# Fitting a minibinder to a wheat pollen allergen

An exposed β-sheet poses an awkward chemical problem. On this Phl p 1-like pollen allergen from Triticum, greasy aromatic rings sit beside charged side chains and polar loops, so a binder has to cover the rings without stranding the polar groups.

Target sequence: MYPASTKVNFHVEKGSNPNYLALVIKLLQGDDDMVAVDIKQKGKDKWIEFKESWGAVWRIDIPDKIIGPFTVRYTTEGGTKTVAEDVIPKGWKLDTSYETK

Starting binder, 94 residues: DDFENEYSEKDIKLFMDLVKIYEKNKGKKMKFDDLIKLVLKNNKASEEEKRFFSNIAFYIYSQGKRKAKKEGDEKKALDYAIKDLKKLIKKLLQ

Computed backbone of the complex, before any changes:
Amino acid sequence: MYPASTKVNFHVEKGSNPNYLALVIKLLQGDDDMVAVDIKQKGKDKWIEFKESWGAVWRIDIPDKIIGPFTVRYTTEGGTKTVAEDVIPKGWKLDTSYETK
Amino acid sequence: DDFENEYSEKDIKLFMDLVKIYEKNKGKKMKFDDLIKLVLKNNKASEEEKRFFSNIAFYIYSQGKRKAKKEGDEKKALDYAIKDLKKLIKKLLQ
Repeated sequence: MYPASTKVNFHVEKGSNPNYLALVIKLLQGDDDMVAVDIKQKGKDKWIEFKESWGAVWRIDIPDKIIGPFTVRYTTEGGTKTVAEDVIPKGWKLDTSYETK
Repeated sequence: DDFENEYSEKDIKLFMDLVKIYEKNKGKKMKFDDLIKLVLKNNKASEEEKRFFSNIAFYIYSQGKRKAKKEGDEKKALDYAIKDLKKLIKKLLQ
């Protein structure tokens, strides 16, 4: 279990919708790069893999309308693995940031 | 609807350039990401404008991939995406 004091900012980008999530993800401590990001809808067991694309934006197509809360997990290039439970709430909004505690 | 987008004239210009670059490079088997990079290289845009354009373009491409997979013709994903992009542009200009 990684320290709870590590803060990560998840910004939900304009252009996102219930079938498509675009996130900018920033580690607030250190400059390690992310190599993997996955999302899980509360109440489902399946992790869905994000794809990183232009602008360092992590993008995922969600075939069913899934409105949250979402748990996000990530792996850094340095090998750190973190799970941010329910970090993106039910009723999430565009152009809004959500942070770990 | 909370998820409806508003598009500027600059957004429309970027979308139109994406179609133009696709048409110019149709025979070259370019990846979608490469087309996006060319559009952004050829146009002066703020970081916010670049990100919004890219967010919309990749969404349209993801929908094109879904259509292509459902029809058993995954190589047509880009063609479906560009077709939908042209429809969007036409709607925004009229």

All structures and outcomes here are a model's predictions, and none was verified by measurement. A script chose the substitutions, making each design from the best so far, called the parent. Initially, the binder's helix 3 lay across the site, helix 2 met the target's Trp54, and the N-terminal loop reached the target's loops.

## The edges of the site

Upon changing glutamate 47 to aspartate and serine 62 to alanine, the complex was predicted to form about as readily as before. In helix 3, position 47 had only grazed the target's Trp54, while Ala62 stayed against the target's Asp61 and added Tyr20. The hydrogen bond from the binder's Asn55 backbone to Tyr20 vanished at little apparent cost. The parent stayed.

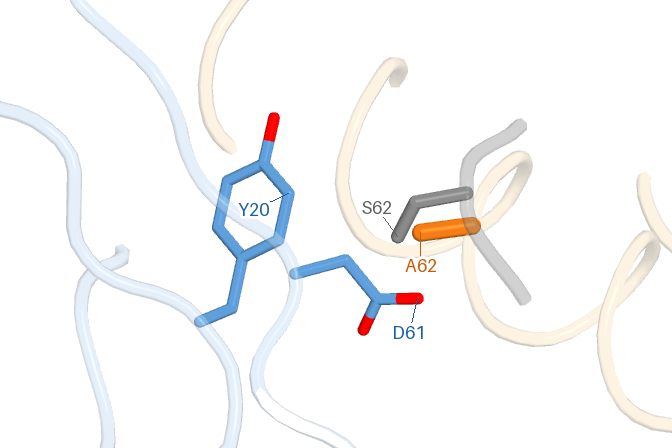
Serine 62 to alanine beside the target's Tyr20 and Asp61, with the old side chain gray, the new one orange and target residues blue. The close-ups each come from a single predicted structure, whose polar contacts are dashed; the text follows the consensus of the predictions, so the two can differ.

For phenylalanine 3 to leucine with isoleucine 56 to threonine, the prediction was much weaker binding. The loop's Phe3 had rested against the target's Asn17, Pro18, Trp92 and Leu94, and the smaller leucine lost Asn17. Position 56 still only brushed the target's Gly15, but the binder's Asn55 lost its hydrogen bond to the target's Glu13.

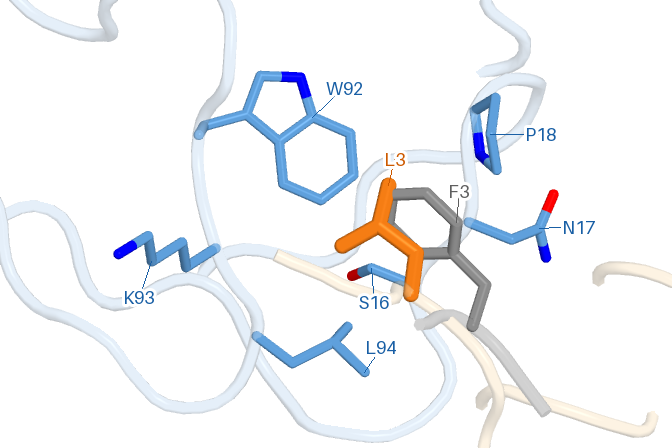
Phenylalanine 3 to leucine among the target's Asn17, Pro18, Trp92 and Leu94.

## Around the target's Trp54 and Arg59

Computed against the parent, leucine 40 to proline with phenylalanine 58 to lysine was strongly negative for binding. Proline, a poor helix former, dropped helix 2's contact from position 40 to the target's Trp54. Phe58 in helix 3 had spanned the target's Ser53, Trp54 and Arg59, whereas lysine left the first two and put a positive charge near the arginine.

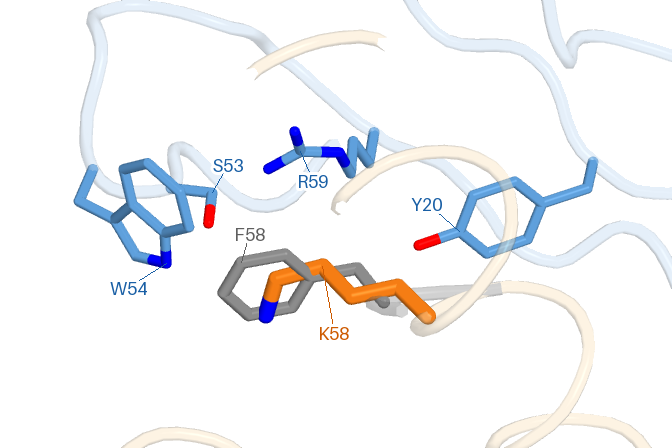
Phenylalanine 58 to lysine near the target's Tyr20, Ser53, Trp54 and Arg59.

When lysine 50 went to serine and phenylalanine 52 to leucine, predicted binding went down. Lysine's long hydrocarbon stem had leaned on the target's Trp54, which serine no longer reached. Leu52 still met the target's Lys14, though without a flat ring to offer.

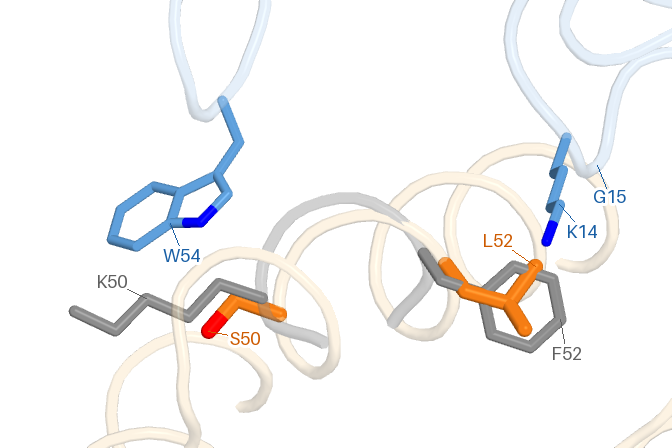
Lysine 50 to serine and phenylalanine 52 to leucine, with the target's Lys14, Gly15 and Trp54.

The model's guess was that aspartate 2 to valine with phenylalanine 58 to glutamate weakened binding. Asp2 had only skimmed the target's Leu94. Glu58 stayed beside the target's Arg59 but formed no salt bridge and lost Ser53 and Trp54, suggesting that an opposite charge could not replace the ring.

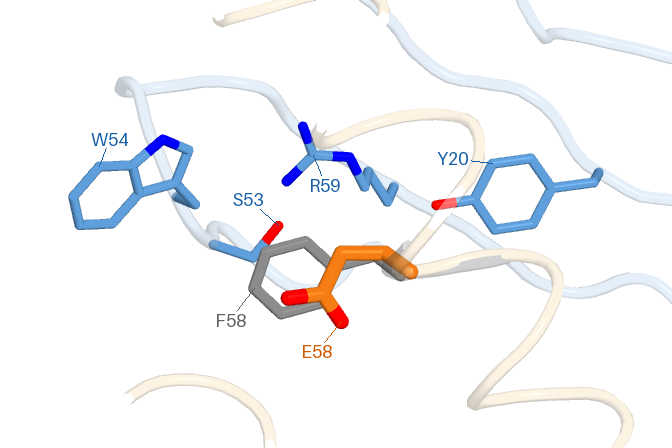
Phenylalanine 58 to glutamate near the target's Ser53, Trp54 and Arg59.

Carrying arginine 51 to methionine and phenylalanine 52 to leucine, the binder had a weaker predicted interaction than its parent. Methionine kept Arg51's contact with the target's Val57 and added Trp54, but gave up the salt bridge to Glu13. Leu52 again touched the target's Lys14 and may have shared the blame.

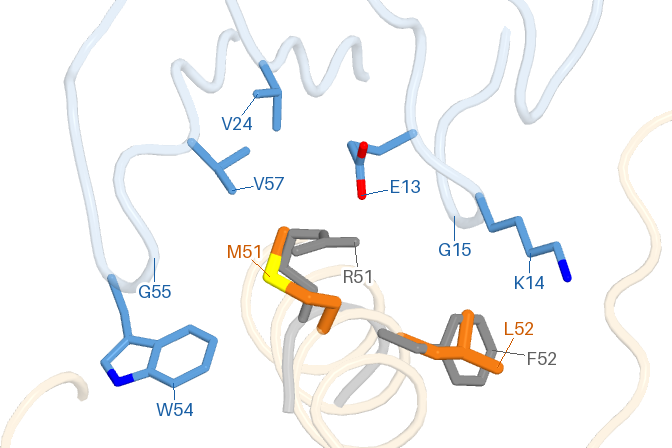
Arginine 51 to methionine and phenylalanine 52 to leucine, with the target's Glu13, Lys14, Trp54 and Val57.

Upon changing leucine 40 to tyrosine and arginine 66 to phenylalanine, the modelled complex formed less readily. Tyr40 still touched the target's Trp54. Farther along the binder, Arg66's salt bridge to the target's Asp61 disappeared, and the nonpolar ring found no lasting partner.

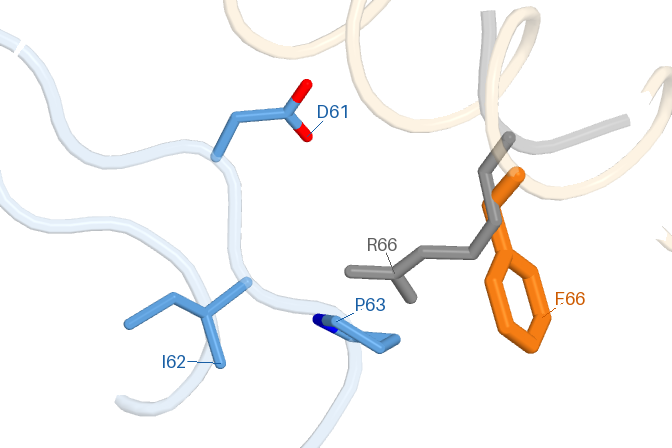
Arginine 66 to phenylalanine near the target's Asp61, Ile62 and Pro63.

For phenylalanine 52 to leucine with phenylalanine 58 to histidine, the prediction was weaker binding. Leu52 kept the target's Lys14, but the smaller, more polar ring at 58 retained only the target's Arg59. The binder's Ser54 gained a hydrogen bond to that arginine, while its Lys50 slipped off the target's Trp54.

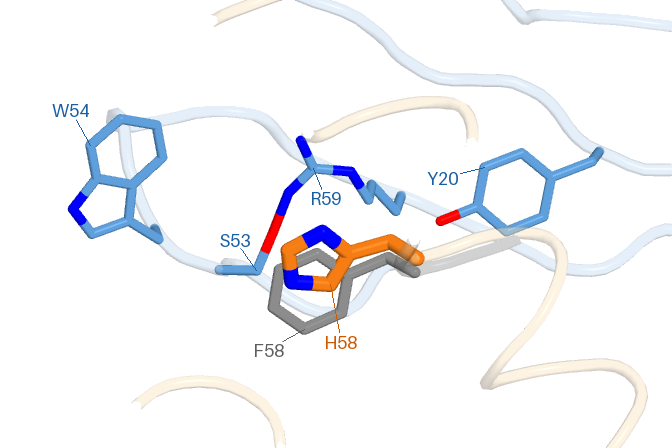
Phenylalanine 58 to histidine near the target's Ser53, Trp54 and Arg59.

Computed against the parent, arginine 51 to serine with phenylalanine 58 to isoleucine was sharply unfavorable for binding. Serine reduced the salt bridge with the target's Glu13 to a hydrogen bond and left Val57. Isoleucine held the target's Trp54 and Arg59 but not Ser53. The binder's Lys50 contact and Arg66 salt bridge also went.

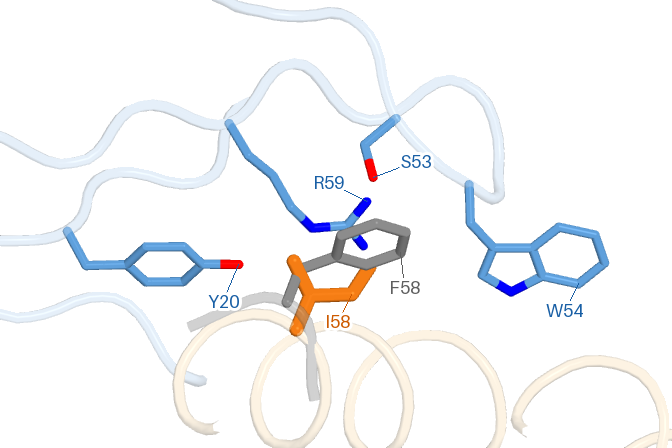
Phenylalanine 58 to isoleucine near the target's Ser53, Trp54 and Arg59.

## The target's Glu13-to-Tyr20 stretch

When asparagine 55 went to tyrosine and tyrosine 59 to tryptophan, predicted binding fell steeply. The model could not place the binder reliably, so the new contacts were unknown. Asn55's compact amide had hydrogen-bonded to the target's Glu13, Arg59 and Lys14 backbone, while the binder's Tyr59 lay against the target's Tyr20. Larger rings plausibly crowded this arrangement.

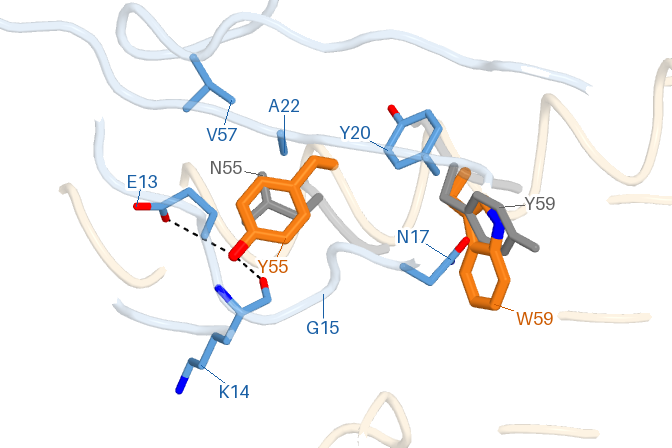
Asparagine 55 to tyrosine and tyrosine 59 to tryptophan, with the target's Glu13, Lys14 and Tyr20.

The model suggested that arginine 51 to lysine with phenylalanine 58 to glutamine greatly weakened binding. Lysine preserved both the salt bridge to the target's Glu13 and the Val57 contact. Glutamine, however, lost the target's Ser53 and Trp54, and the binder's Asn55 let go of Glu13.

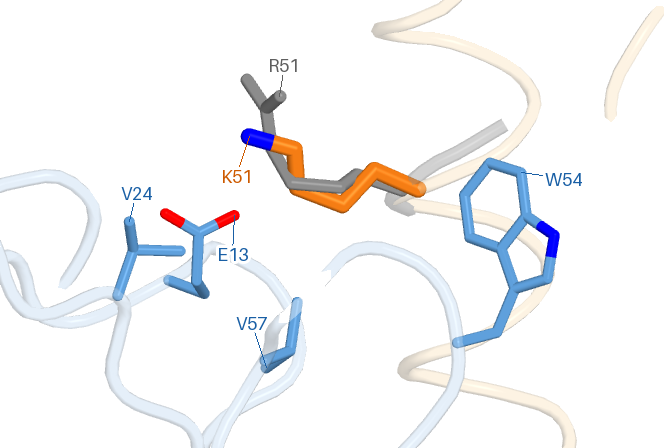
Arginine 51 to lysine with the target's Glu13, Val24, Trp54 and Val57.

Carrying aspartate 2 to proline and tyrosine 59 to tryptophan, the binder had a far weaker predicted interaction. Pro2 made no lasting contact, while Trp59 kept the target's Tyr20 and added Asn17. Yet the binder's Asn55 again lost the target's Glu13, hinting that the extra bulk disturbed a neighboring hydrogen bond.

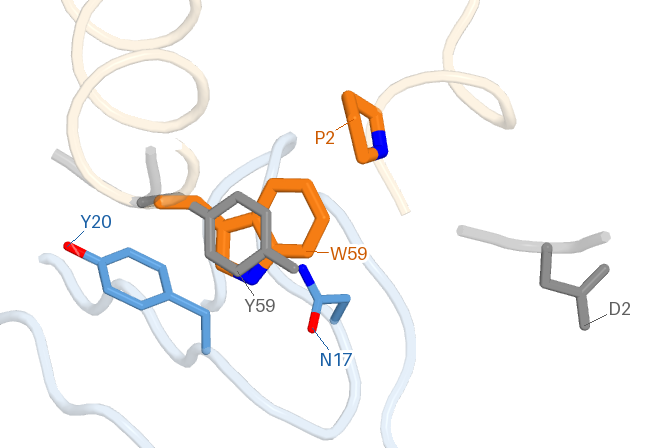
Tyrosine 59 to tryptophan and aspartate 2 to proline, with the target's Asn17 and Tyr20.

Upon changing phenylalanine 3 to histidine and phenylalanine 52 to tyrosine, the complex was predicted to form less readily. His3 hydrogen-bonded to the backbone of the target's Trp92 but surrendered Asn17 and Leu94. Tyr52 added the target's Gly15 to its Lys14 contact. Elsewhere, the binder's Asn55 lost Glu13 and its Lys50 lost Trp54.

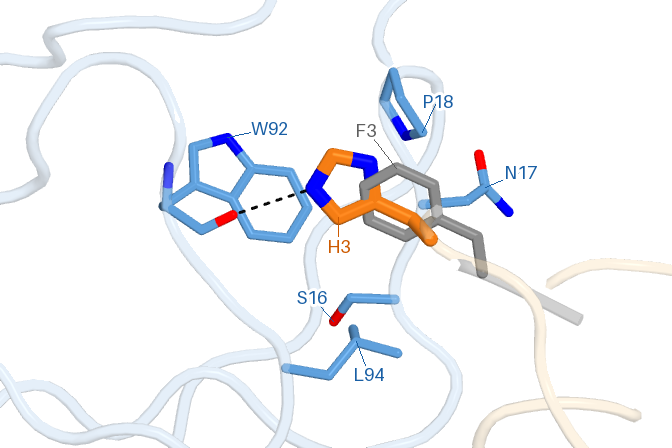
Phenylalanine 3 to histidine among the target's Asn17, Pro18, Trp92 and Leu94.

For asparagine 5 to glutamine with arginine 66 to asparagine, the prediction was stronger binding. Asn5 had barely reached the target's Gly15. Glutamine, one carbon longer, lay against it and hydrogen-bonded to the backbone of Gly15 and Ser16, and the binder's Phe52 and Ile56 also settled against Gly15. Asn66 traded the salt bridge with the target's Asp61 for a hydrogen bond. Glutamine's reach was a plausible explanation, though neither substitution was tested alone. This design became the parent.

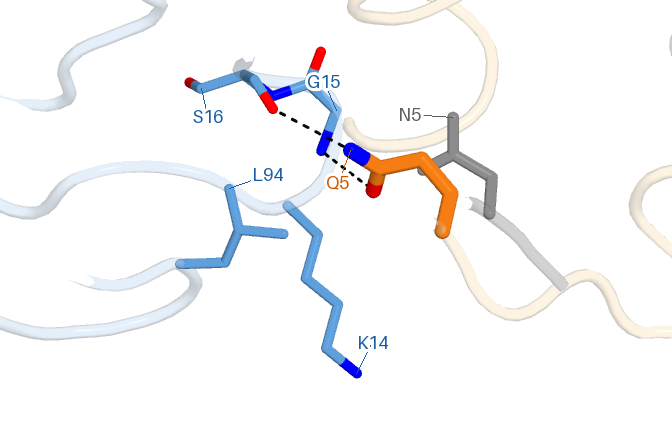
Asparagine 5 to glutamine beside the target's Lys14, Gly15 and Ser16.

## The target's Trp54 and Lys14

Computed against this new parent, leucine 40 to isoleucine with phenylalanine 58 to tyrosine was negative for binding. Ile40 kept the target's Trp54, and the binder's Ile36 joined it. Tyr58 held the target's Ser53 and Arg59 but lost Trp54, perhaps because accommodating its hydroxyl shifted the ring.

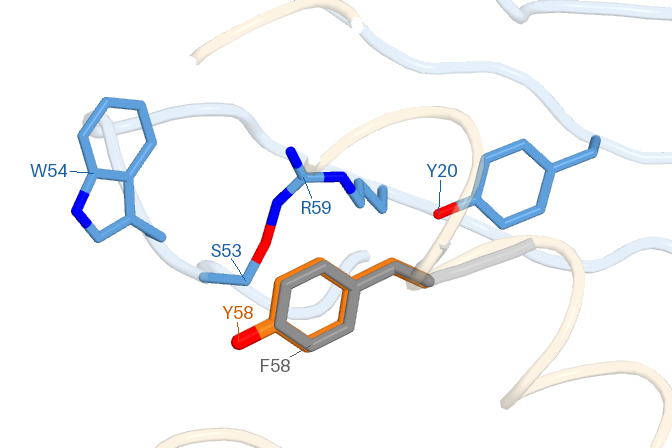
Phenylalanine 58 to tyrosine near the target's Ser53, Trp54 and Arg59.

When phenylalanine 52 went to proline and serine 54 to phenylalanine, predicted binding dropped sharply, and no dependable arrangement of the complex emerged. Phe52 had covered the target's Lys14 and Gly15, and the binder's small Ser54 had tucked against the target's Trp54. Proline may have distorted helix 3, and the new ring may have lacked room.

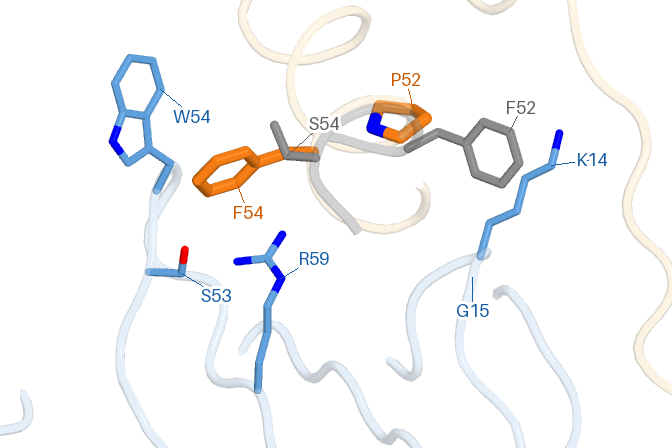
Phenylalanine 52 to proline and serine 54 to phenylalanine, with the target's Lys14, Gly15 and Trp54.

The model's guess was that glutamate 4 to asparagine with glutamate 48 to aspartate weakened binding. Position 4 lost only a glancing touch on the target's Leu94. Glu48 in helix 3 had formed a salt bridge with the target's Lys14, and aspartate, with the same charge, was apparently too short to keep it.

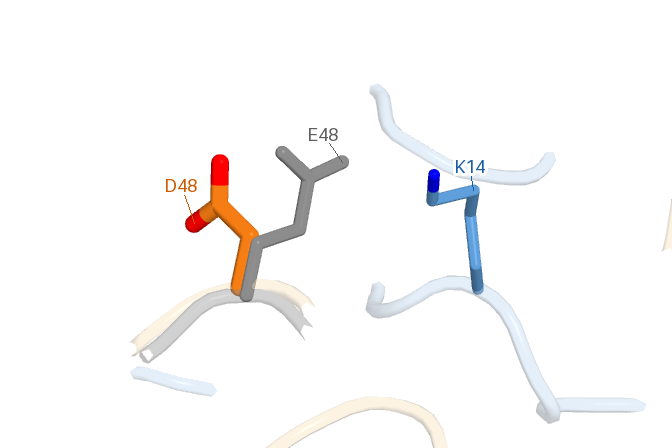
Glutamate 48 to aspartate near the target's Lys14.

Carrying tyrosine 22 to methionine and leucine 40 to isoleucine, the binder had a stronger predicted interaction than its parent. Position 22, in helix 1, had no lasting target contact before or after, so any effect was presumably indirect. Ile40 stayed on the target's Trp54, now joined by the binder's Ile36 and Lys37, while the binder's Asp33 hydrogen-bonded to the tryptophan's backbone. Helix 2 seemed better seated, though neither substitution could be credited alone. Both were kept.

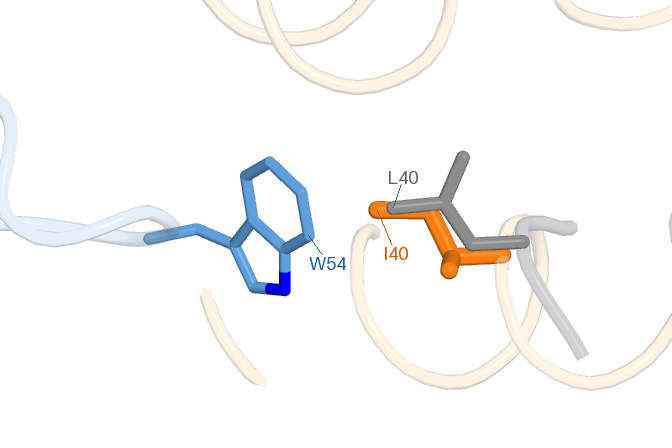
Leucine 40 to isoleucine against the target's Trp54.

## What the target wants

That last design was the best overall, with a confidently modelled interface. It differed from the start at Gln5, Met22, Ile40 and Asn66.

Final binder: DDFEQEYSEKDIKLFMDLVKIMEKNKGKKMKFDDLIKLVIKNNKASEEEKRFFSNIAFYIYSQGKNKAKKEGDEKKALDYAIKDLKKLIKKLLQ

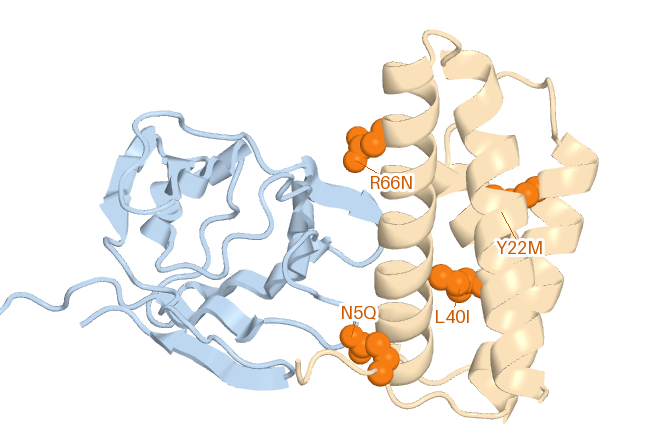
The final complex, with the target pale blue, the binder pale orange and side chains that differ from the start as orange spheres.

The predictions favor surrounding the target's Trp54 with the binder's Ile36 and Ile40, the stems of Lys37 and Lys50, a small residue at 54 and a backbone hydrogen bond from Asp33. They favor phenylalanine at binder position 58, spanning the target's Trp54 and Arg59, since every design replacing it fared worse. Phe3 suits the target's Pro18, Trp92 and Leu94, Phe52 its Lys14 and Gly15, and Tyr59 its Tyr20.

The favored polar groups have the right reach: Gln5 to the backbone of the target's Gly15 and Ser16, Glu48 to its Lys14, Arg51 to its Glu13, and Asn55 to both Glu13 and Arg59. Position 66 appears not to need a charge, and in the final model the binder's Ser62 supplied the hydrogen bond to the target's Asp61.

Because substitutions came in pairs, individual preferences remain inferences. On that footing, the predictions argue against prolines in the contacting helices, extra bulk at binder positions 54, 55 and 59, shorter side chains at 48, 50 and 51, and replacing the phenylalanines at 3, 52 and 58.